# Side-chain replacements in a minibinder against a bacterial YCII-related domain-containing protein

The binder covers a mainly helical surface of its target, a bacterial YCII-related domain-containing protein. Several alanines, a phenylalanine and a methionine form a nonpolar patch there, bordered by acidic residues.

Target sequence: MRYMFLIYDDENEWEATPDADKAAVFGEHMAYSEALKKAGAYVAGAPLGHSRAGRRIIGERIDNGPFADSKEQLGGFYMIEADNLDDALEWAARCPAASYGKVEVRPVWNIEE

Starting binder, 92 residues: SKKLSKEEVKKEIYKWLEDIVDELPNIDTEEDAKKYLDEQFPYLLDIIKAQKGDDEELIDLAKIVKKAGLILIKAYFRGELDEPLPDPIPNN

Predicted starting complex, target first:
Amino acid sequence: MRYMFLIYDDENEWEATPDADKAAVFGEHMAYSEALKKAGAYVAGAPLGHSRAGRRIIGERIDNGPFADSKEQLGGFYMIEADNLDDALEWAARCPAASYGKVEVRPVWNIEE
Amino acid sequence: SKKLSKEEVKKEIYKWLEDIVDELPNIDTEEDAKKYLDEQFPYLLDIIKAQKGDDEELIDLAKIVKKAGLILIKAYFRGELDEPLPDPIPNN
Repeated sequence: MRYMFLIYDDENEWEATPDADKAAVFGEHMAYSEALKKAGAYVAGAPLGHSRAGRRIIGERIDNGPFADSKEQLGGFYMIEADNLDDALEWAARCPAASYGKVEVRPVWNIEE
Repeated sequence: SKKLSKEEVKKEIYKWLEDIVDELPNIDTEEDAKKYLDEQFPYLLDIIKAQKGDDEELIDLAKIVKKAGLILIKAYFRGELDEPLPDPIPNN
């Protein structure tokens, strides 16, 4: 079964973070991604651009920015393979983002299985 | 003894990456930064060996963090640090 880990952060706090500290966070995520791959659990993962770079499609209109009017915005994701929600939650607890950000775990509707 | 725990050594590996990135403004080219990264890596391995010997998990982590360093060097010199970084899965 597949699970999305949706990572939310305060974009103002992230932009104010020194490049060296951002680098350490990136290194932690690379190590986490390798652990997922070695366990056969990795499907995908990436950081996302700032919410201001996003576009909203509303009928025929295209607007700038995110739907949510929030300080915390979706900043990255993982998709993982796990046998059940409890196994997925164990992985989510190990995610670097769980210590400084917010991780939302969502089951993926697997139409092919 | 003043030996570090395994978790403290992992923090030192990430600190090593912070120090690489902090040096980048003092380096003129992407090529010189890659050379600097390669020159610093043996010192990281020496720290790991002094603290925990040939711990395979720590050595593997150091290699992953070095690859992260290479990606960050490229992003710095190409003006891409303010953009989303690529998927951390290394290309061959």

All structures and binding effects described here are computed, and are presumably fair estimates, but none is measured.

At the start, binder helix 1 lies against the target from Asp19 to Glu28, while helix 3 covers target Phe26 and Met30. Each round makes replacements in the current lead, the best binder so far, and is compared with it.

## Round 1: Leu61Ser

Leu61, in binder helix 3, only grazes target Ala31. With serine, predicted binding is reduced, and the binder cannot be placed reliably. So slight a contact hardly explains this, though leucine may support the binder's own fold.

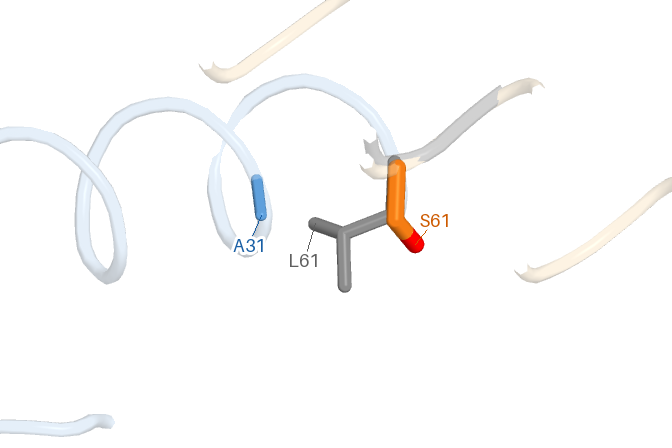
Leu61Ser near target Ala31, overlaid on the earlier pose, with the old side chain gray, the new one orange and target residues blue. These views use one predicted model apiece and draw its polar contacts as dashes; the discussion ignores those that don't recur across predictions.

## Round 2: Tyr14Thr

Tyr14, in binder helix 1, rests on target Gly27 and Glu28. Computed binding goes down, leaving no dependable pose. Threonine is probably too short to cover the flat surface that a glycine exposes.

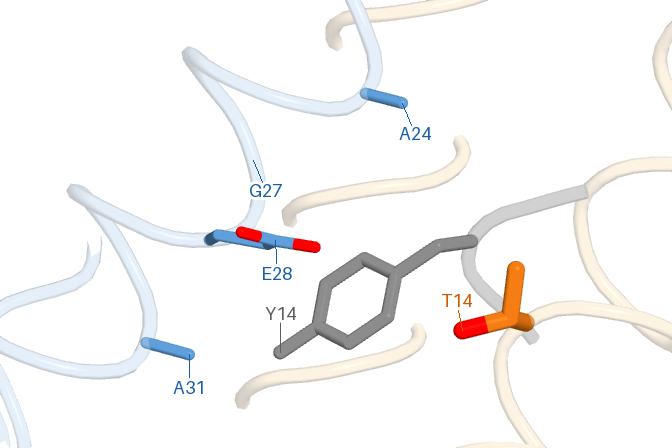
Tyr14Thr with target Ala24, Gly27, Glu28 and Ala31.

## Round 3: Leu17Tyr, Lys67Arg and Asp87Asn

Binder Leu17 touches target Ala23, Lys67 lies against target Met30, and loop residue Asp87 hydrogen-bonds to target Tyr42. Together the replacements reduce predicted binding. The new contacts are uncertain, and no single replacement can be blamed.

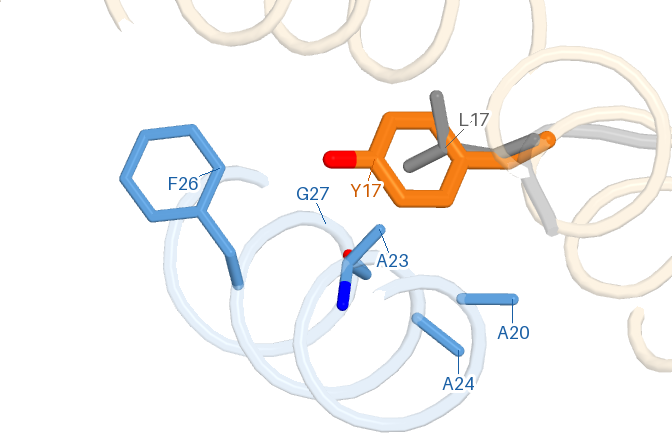
Leu17Tyr overlaid on the earlier pose, near target Ala23, Ala24 and Phe26.

## Round 4: Lys67Tyr

Lys67 reaches target Met30 from binder helix 3. Tyrosine lowers computed binding and leaves the binder's position unclear. A rigid ring may fit beside the methionine less easily than a flexible chain.

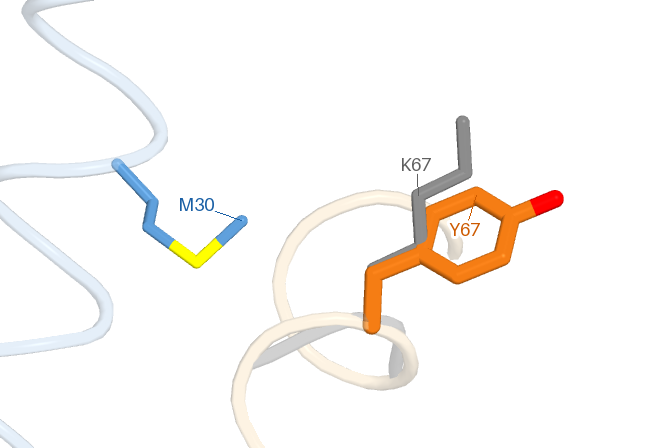
Lys67Tyr overlaid on the earlier pose, beside target Met30.

## Round 5: Pro86Arg

Pro86, in binder helix 4, makes no lasting contact with the target. Predicted binding is improved, and this variant becomes the current lead.

The pose shifts, and binder Arg86 and Leu85 both form backbone hydrogen bonds to target Trp14. Binder Leu81 also meets target Asp19, and Pro84 meets target Phe26. Removing proline's constraint on the backbone may matter more than adding a charge.

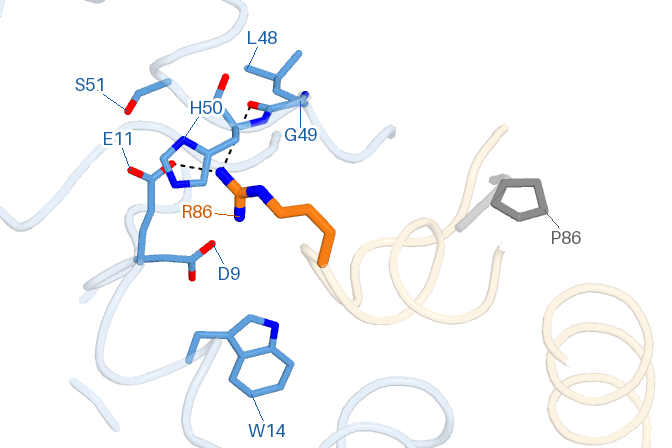
Pro86Arg near target Trp14, Leu48 and His50, with the old binder overlaid on the new pose.

## Round 6: Tyr14Trp, Arg86Ile and Asn92Tyr

Binder Tyr14 covers target Gly27 and Glu28, and the Arg86 backbone bonds to target Trp14. The binder's terminal Asn92 touches target Ala44 and hydrogen-bonds to Tyr42 and, backbone to backbone, Gly45. Computed binding falls sharply. No reliable pose emerges, so the loss could arise at any of the three sites.

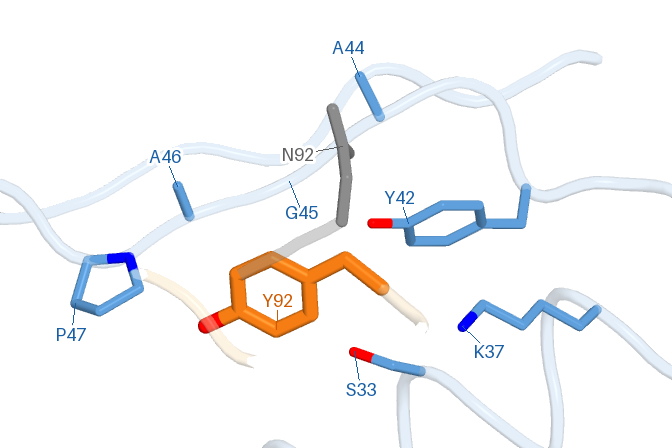
Asn92Tyr with target Tyr42, Ala44 and Gly45.

## Round 7: Asp22Gln, Leu72Lys and Asn91Tyr

Binder Leu72 sits against target Ala23 and Phe26, whereas Asp22 only brushes target Ala20, and Asn91 skims target Tyr42 and Gly45 to Pro47. Predicted binding is greatly reduced, with no clear placement. A lysine charge on the nonpolar patch is a plausible cause, though it is not tested alone.

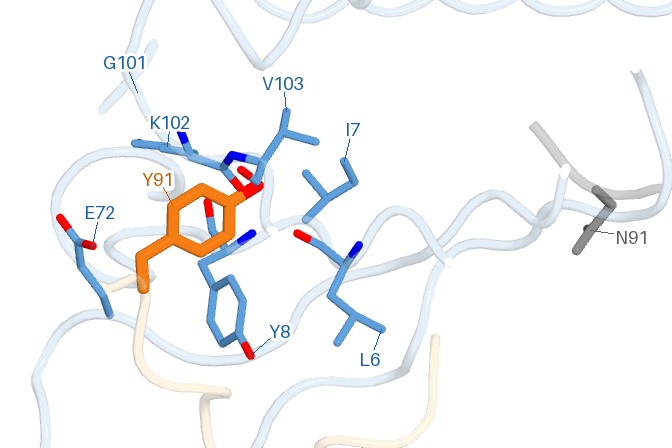
Asn91Tyr overlaid on the earlier pose, with target Ile7, Tyr8, Glu72 and Lys102.

## Round 8: Ile64Tyr, Leu85Trp and Arg86Phe

Binder Ile64 contacts target Met30, Ala31 and Glu34. Leu85 touches target Asp19 and Lys22 and, like Arg86, makes a backbone bond to target Trp14. Computed binding drops steeply. The resulting complex is uncertain, but three added aromatic side chains may crowd the interface.

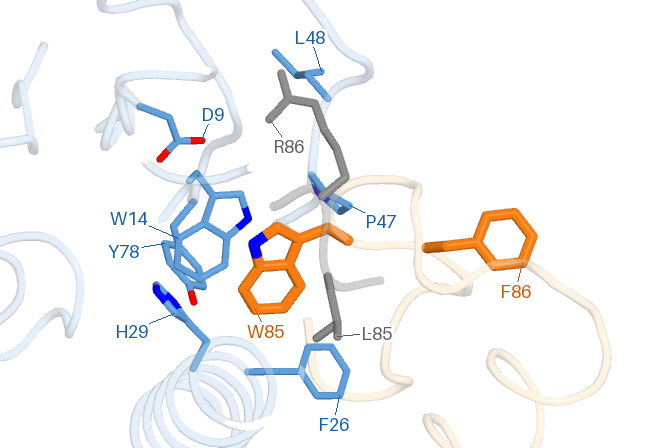
Leu85Trp and Arg86Phe overlaid on the earlier pose, near target Trp14, Phe26 and Pro47.

## Round 9: Leu72Phe

Leu72, in binder helix 3, meets target Ala23 and Phe26. Predicted binding is essentially unchanged, so leucine stays.

The ring touches target Asp19, Lys22 and Ala23 in a shifted pose. Binder Pro84 moves from target Phe26 to Gly49, Leu85 gains target Phe26 but loses its bond to Trp14, and Ala68 leaves target Met30. Gains and losses appear to cancel.

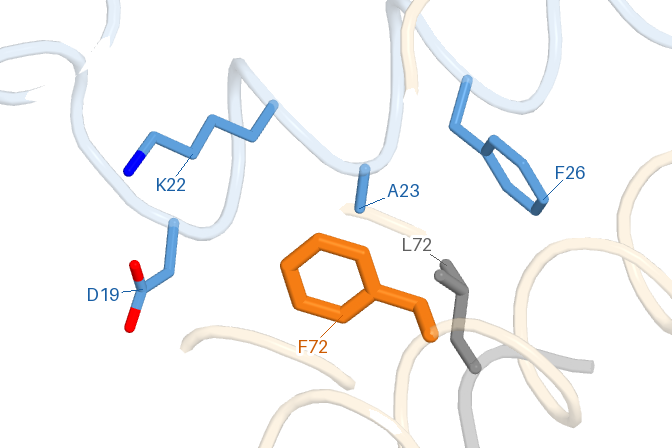
Leu72Phe with target Asp19, Lys22, Ala23 and Phe26.

## Round 10: Leu61Arg

Binder Leu61 has only a glancing contact with target Ala31. Arginine brings computed binding far down, and no pose is trustworthy. Both serine and arginine fare poorly here, suggesting a need for nonpolar character that the target contact alone does not explain.

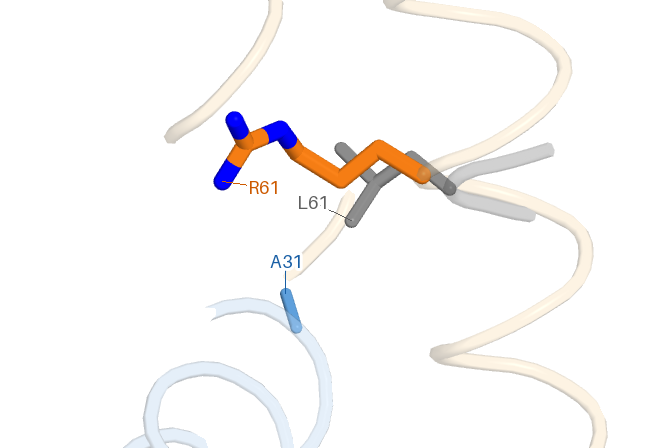
Leu61Arg beside target Ala31.

## Round 11: Val21Asn, Ile64Trp and Arg86Asn

Binder Val21 lies on target Asp19, Ala20 and Ala23, and Ile64 on target Met30, Ala31 and Glu34. The Arg86 backbone bonds to target Trp14. A large reduction in predicted binding follows, without a settled pose. Polarity at position 21 and bulk at 64 could both contribute.

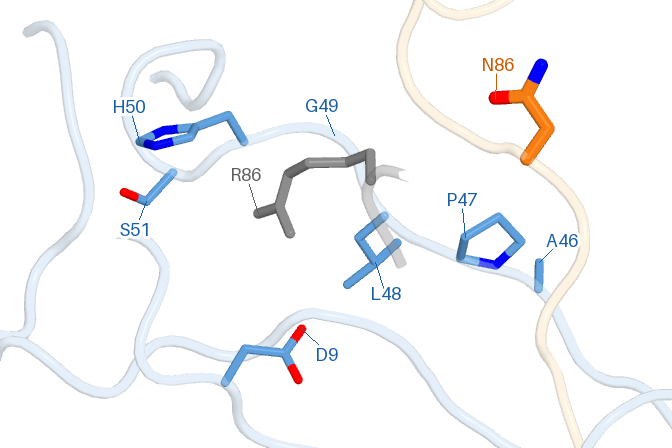
Arg86Asn overlaid on the earlier pose, near target Pro47, Leu48 and His50.

## Round 12: Val21Lys, Ile64His and Asn91Gln

Binder Val21 and Ile64 sit around target Ala23 and Met30, respectively, while Asn91 lightly touches target Tyr42 and Gly45 to Pro47. Computed binding goes down.

The binder adopts a different pose, with Lys21 on target Met30 and near the like-charged Lys37, His64 on target Ala20, and Gln91 on target Tyr100. The two original nonpolar side chains may help set its orientation.

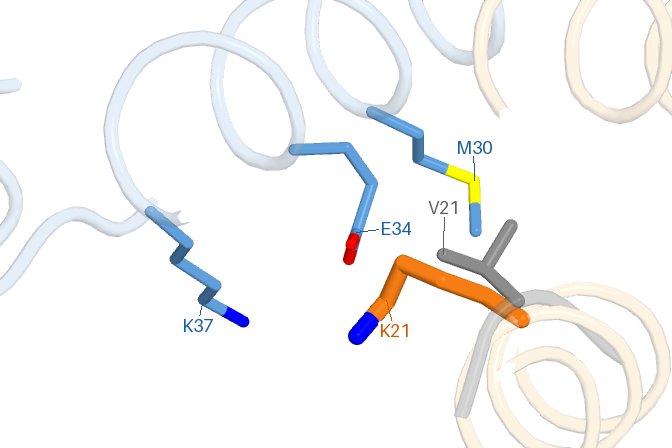
Val21Lys with target Met30, Glu34 and Lys37, the old binder overlaid on the new pose.

## Round 13: Glu18Gly

Glu18, in binder helix 1, lies against target Ala20 and Ala24, close to the negative charge of Asp21. Predicted binding is greatly improved, and Gly18 joins Arg86 in the current lead.

Glycine just brushes target Ala20 and Ala23. Binder Tyr14 gains target Ala24, while Val21 loses target Ala20 and Leu81 loses target Asp19. Relief of charge repulsion, of crowding, or of both is the likely reason.

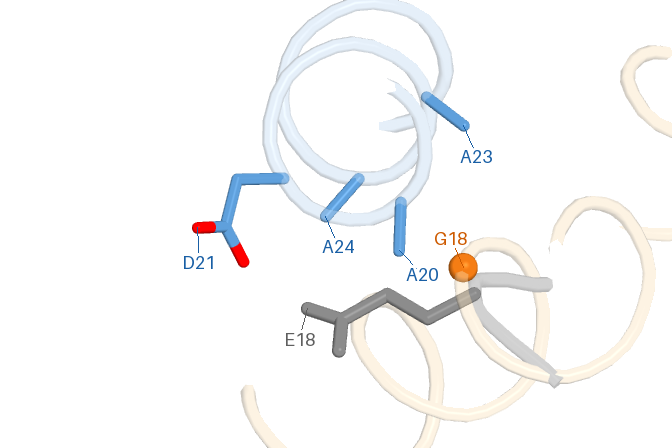
Glu18Gly with target Ala20, Asp21, Ala23 and Ala24.

## Round 14: Tyr14Ile, Gly18Val and Leu85Tyr

Binder Tyr14 spans target Ala24, Gly27, Glu28 and Ala31, and Gly18 grazes target Ala20 and Ala23. Leu85 bonds to target Trp14 and touches Asp19, Lys22 and Ala23. Computed binding decreases strongly.

Ile14 misses target Ala31, Val18 meets target Ala20 and Ala24, and Tyr85 rests on target Trp14 and Phe26 without the backbone bond. Binder Pro84 loses target Phe26. The losses apparently outweigh a new salt bridge from binder Asp60 to target Lys38 and the return of Val21 to target Ala20.

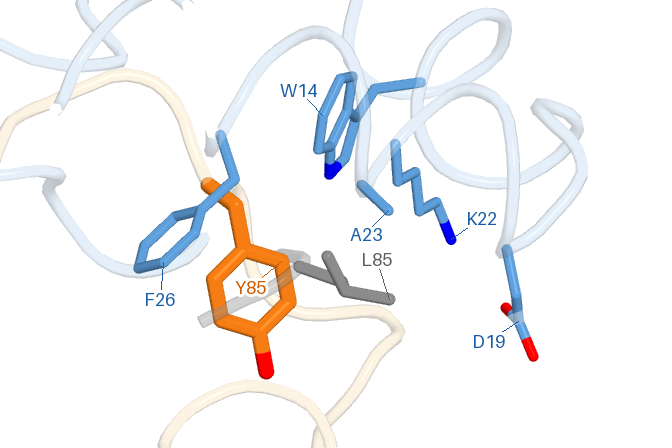
Leu85Tyr with target Trp14, Lys22 and Phe26.

## Round 15: Leu85Phe, Asp87Ser and Ile89Pro

Binder Leu85 engages target Trp14, Asp19, Lys22 and Ala23. Asp87 touches target Pro47 and Gly75 near the like-charged Asp9, and Ile89 contacts target Ile7, His29, Ala46, Gly76 and Tyr78. Predicted binding stays about level, and the current lead is kept.

Phe85 preserves leucine's contacts, Ser87 retains target Pro47, and Pro89 instead meets target Asp9 and Trp14. Reduced repulsion may offset the lost isoleucine packing.

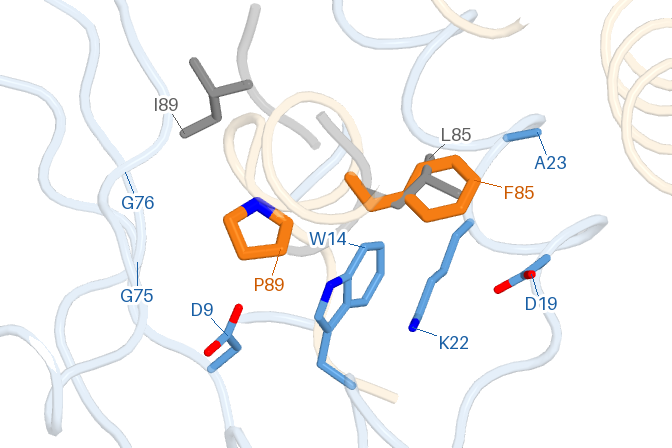
Ile89Pro and Leu85Phe near target Asp9, Trp14 and Lys22, with the old binder overlaid on the new pose.

## Round 16: Ile64Tyr

Binder Ile64 sits among target Met30, Ala31 and Glu34. On its own, this replacement greatly reduces predicted binding. Tyrosine touches target Glu34 and Lys38 but gives up Met30 and Ala31, probably because the ring is too large for that site.

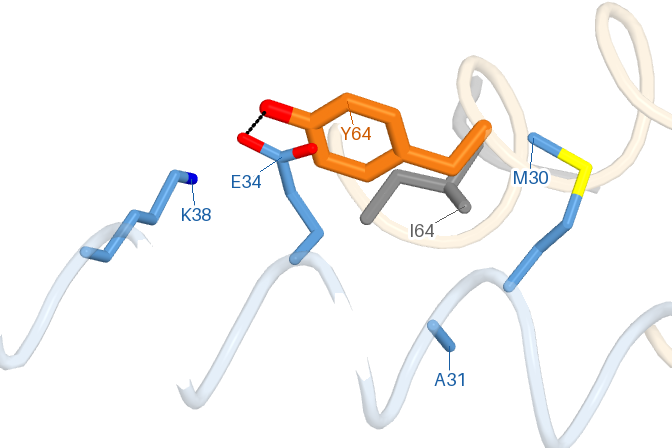
Ile64Tyr with target Met30, Ala31, Glu34 and Lys38.

## Round 17: Pro42Glu, Pro84Leu and Asp87Asn

Pro42, in binder helix 2, has no consistent target contact. Pro84 touches target Phe26, and Asp87 lies on target Pro47 and Gly75 near Asp9. Computed binding goes up, and all three replacements are kept.

Glu42 likewise finds no steady partner, and Leu84 stays on target Phe26. Asn87 keeps its packing, sheds the charge and hydrogen-bonds to the backbone of target Gly75, although binder Arg86 now approaches the like-charged target Arg52. Asn87 offers a plausible explanation, but its effect is not isolated, and it also features in the losing combination of round 3.

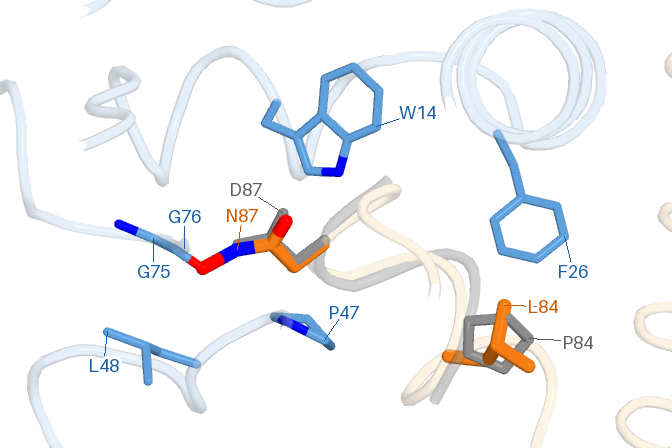
Asp87Asn and Pro84Leu with target Phe26, Pro47 and Gly75.

## The design with Glu18Gly, Pro42Glu, Pro84Leu, Pro86Arg and Asp87Asn

The best design overall carries these five replacements. Its predicted binding is greatly improved over the start, and its interface is modelled with confidence.

Final sequence: SKKLSKEEVKKEIYKWLGDIVDELPNIDTEEDAKKYLDEQFEYLLDIIKAQKGDDEELIDLAKIVKKAGLILIKAYFRGELDELLRNPIPNN

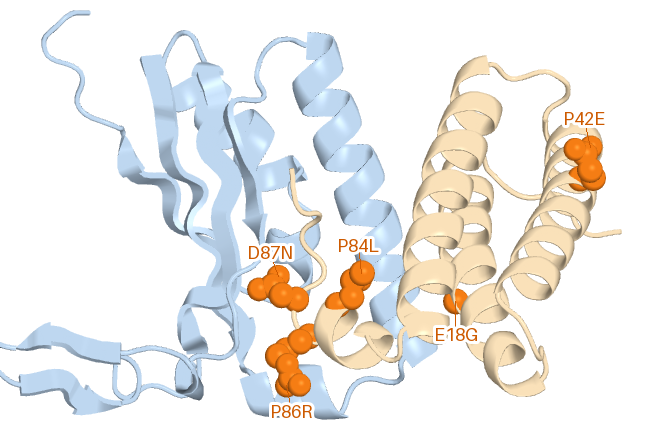
The whole final complex, with the target pale blue, the binder pale orange and side chains that differ from the start as orange spheres.

## What the target wants from a binder

The predictions favor nonpolar coverage of target Ala23, Phe26 and Met30, supplied by binder Leu17, Val21, Ile64, Ala68, Ile71, Leu72 and Leu84. They also favor tyrosine at binder position 14, over target Gly27, and a tiny, uncharged residue at 18. Leucine at 61 and lysine at 67 fare better than the alternatives tried, despite little contact in the final complex.

Near the binder's C-terminus, the favored arrangement has backbone bonds from positions 85 and 86 to target Trp14, and a salt bridge from Arg86 to target Glu15. Neutral Asn87 bonds to target Gly75, Pro88 to Pro90 provide nonpolar packing around target His29, and Asn92 bonds to target Tyr42.

The predictions disfavor glutamate at binder position 18, threonine at 14, polar residues at 61, tyrosine at 64 or 67, and proline at 86. Polar or charged residues at 21 and 72, and an acid at 87, also look unfavorable, although that evidence comes only from combined replacements.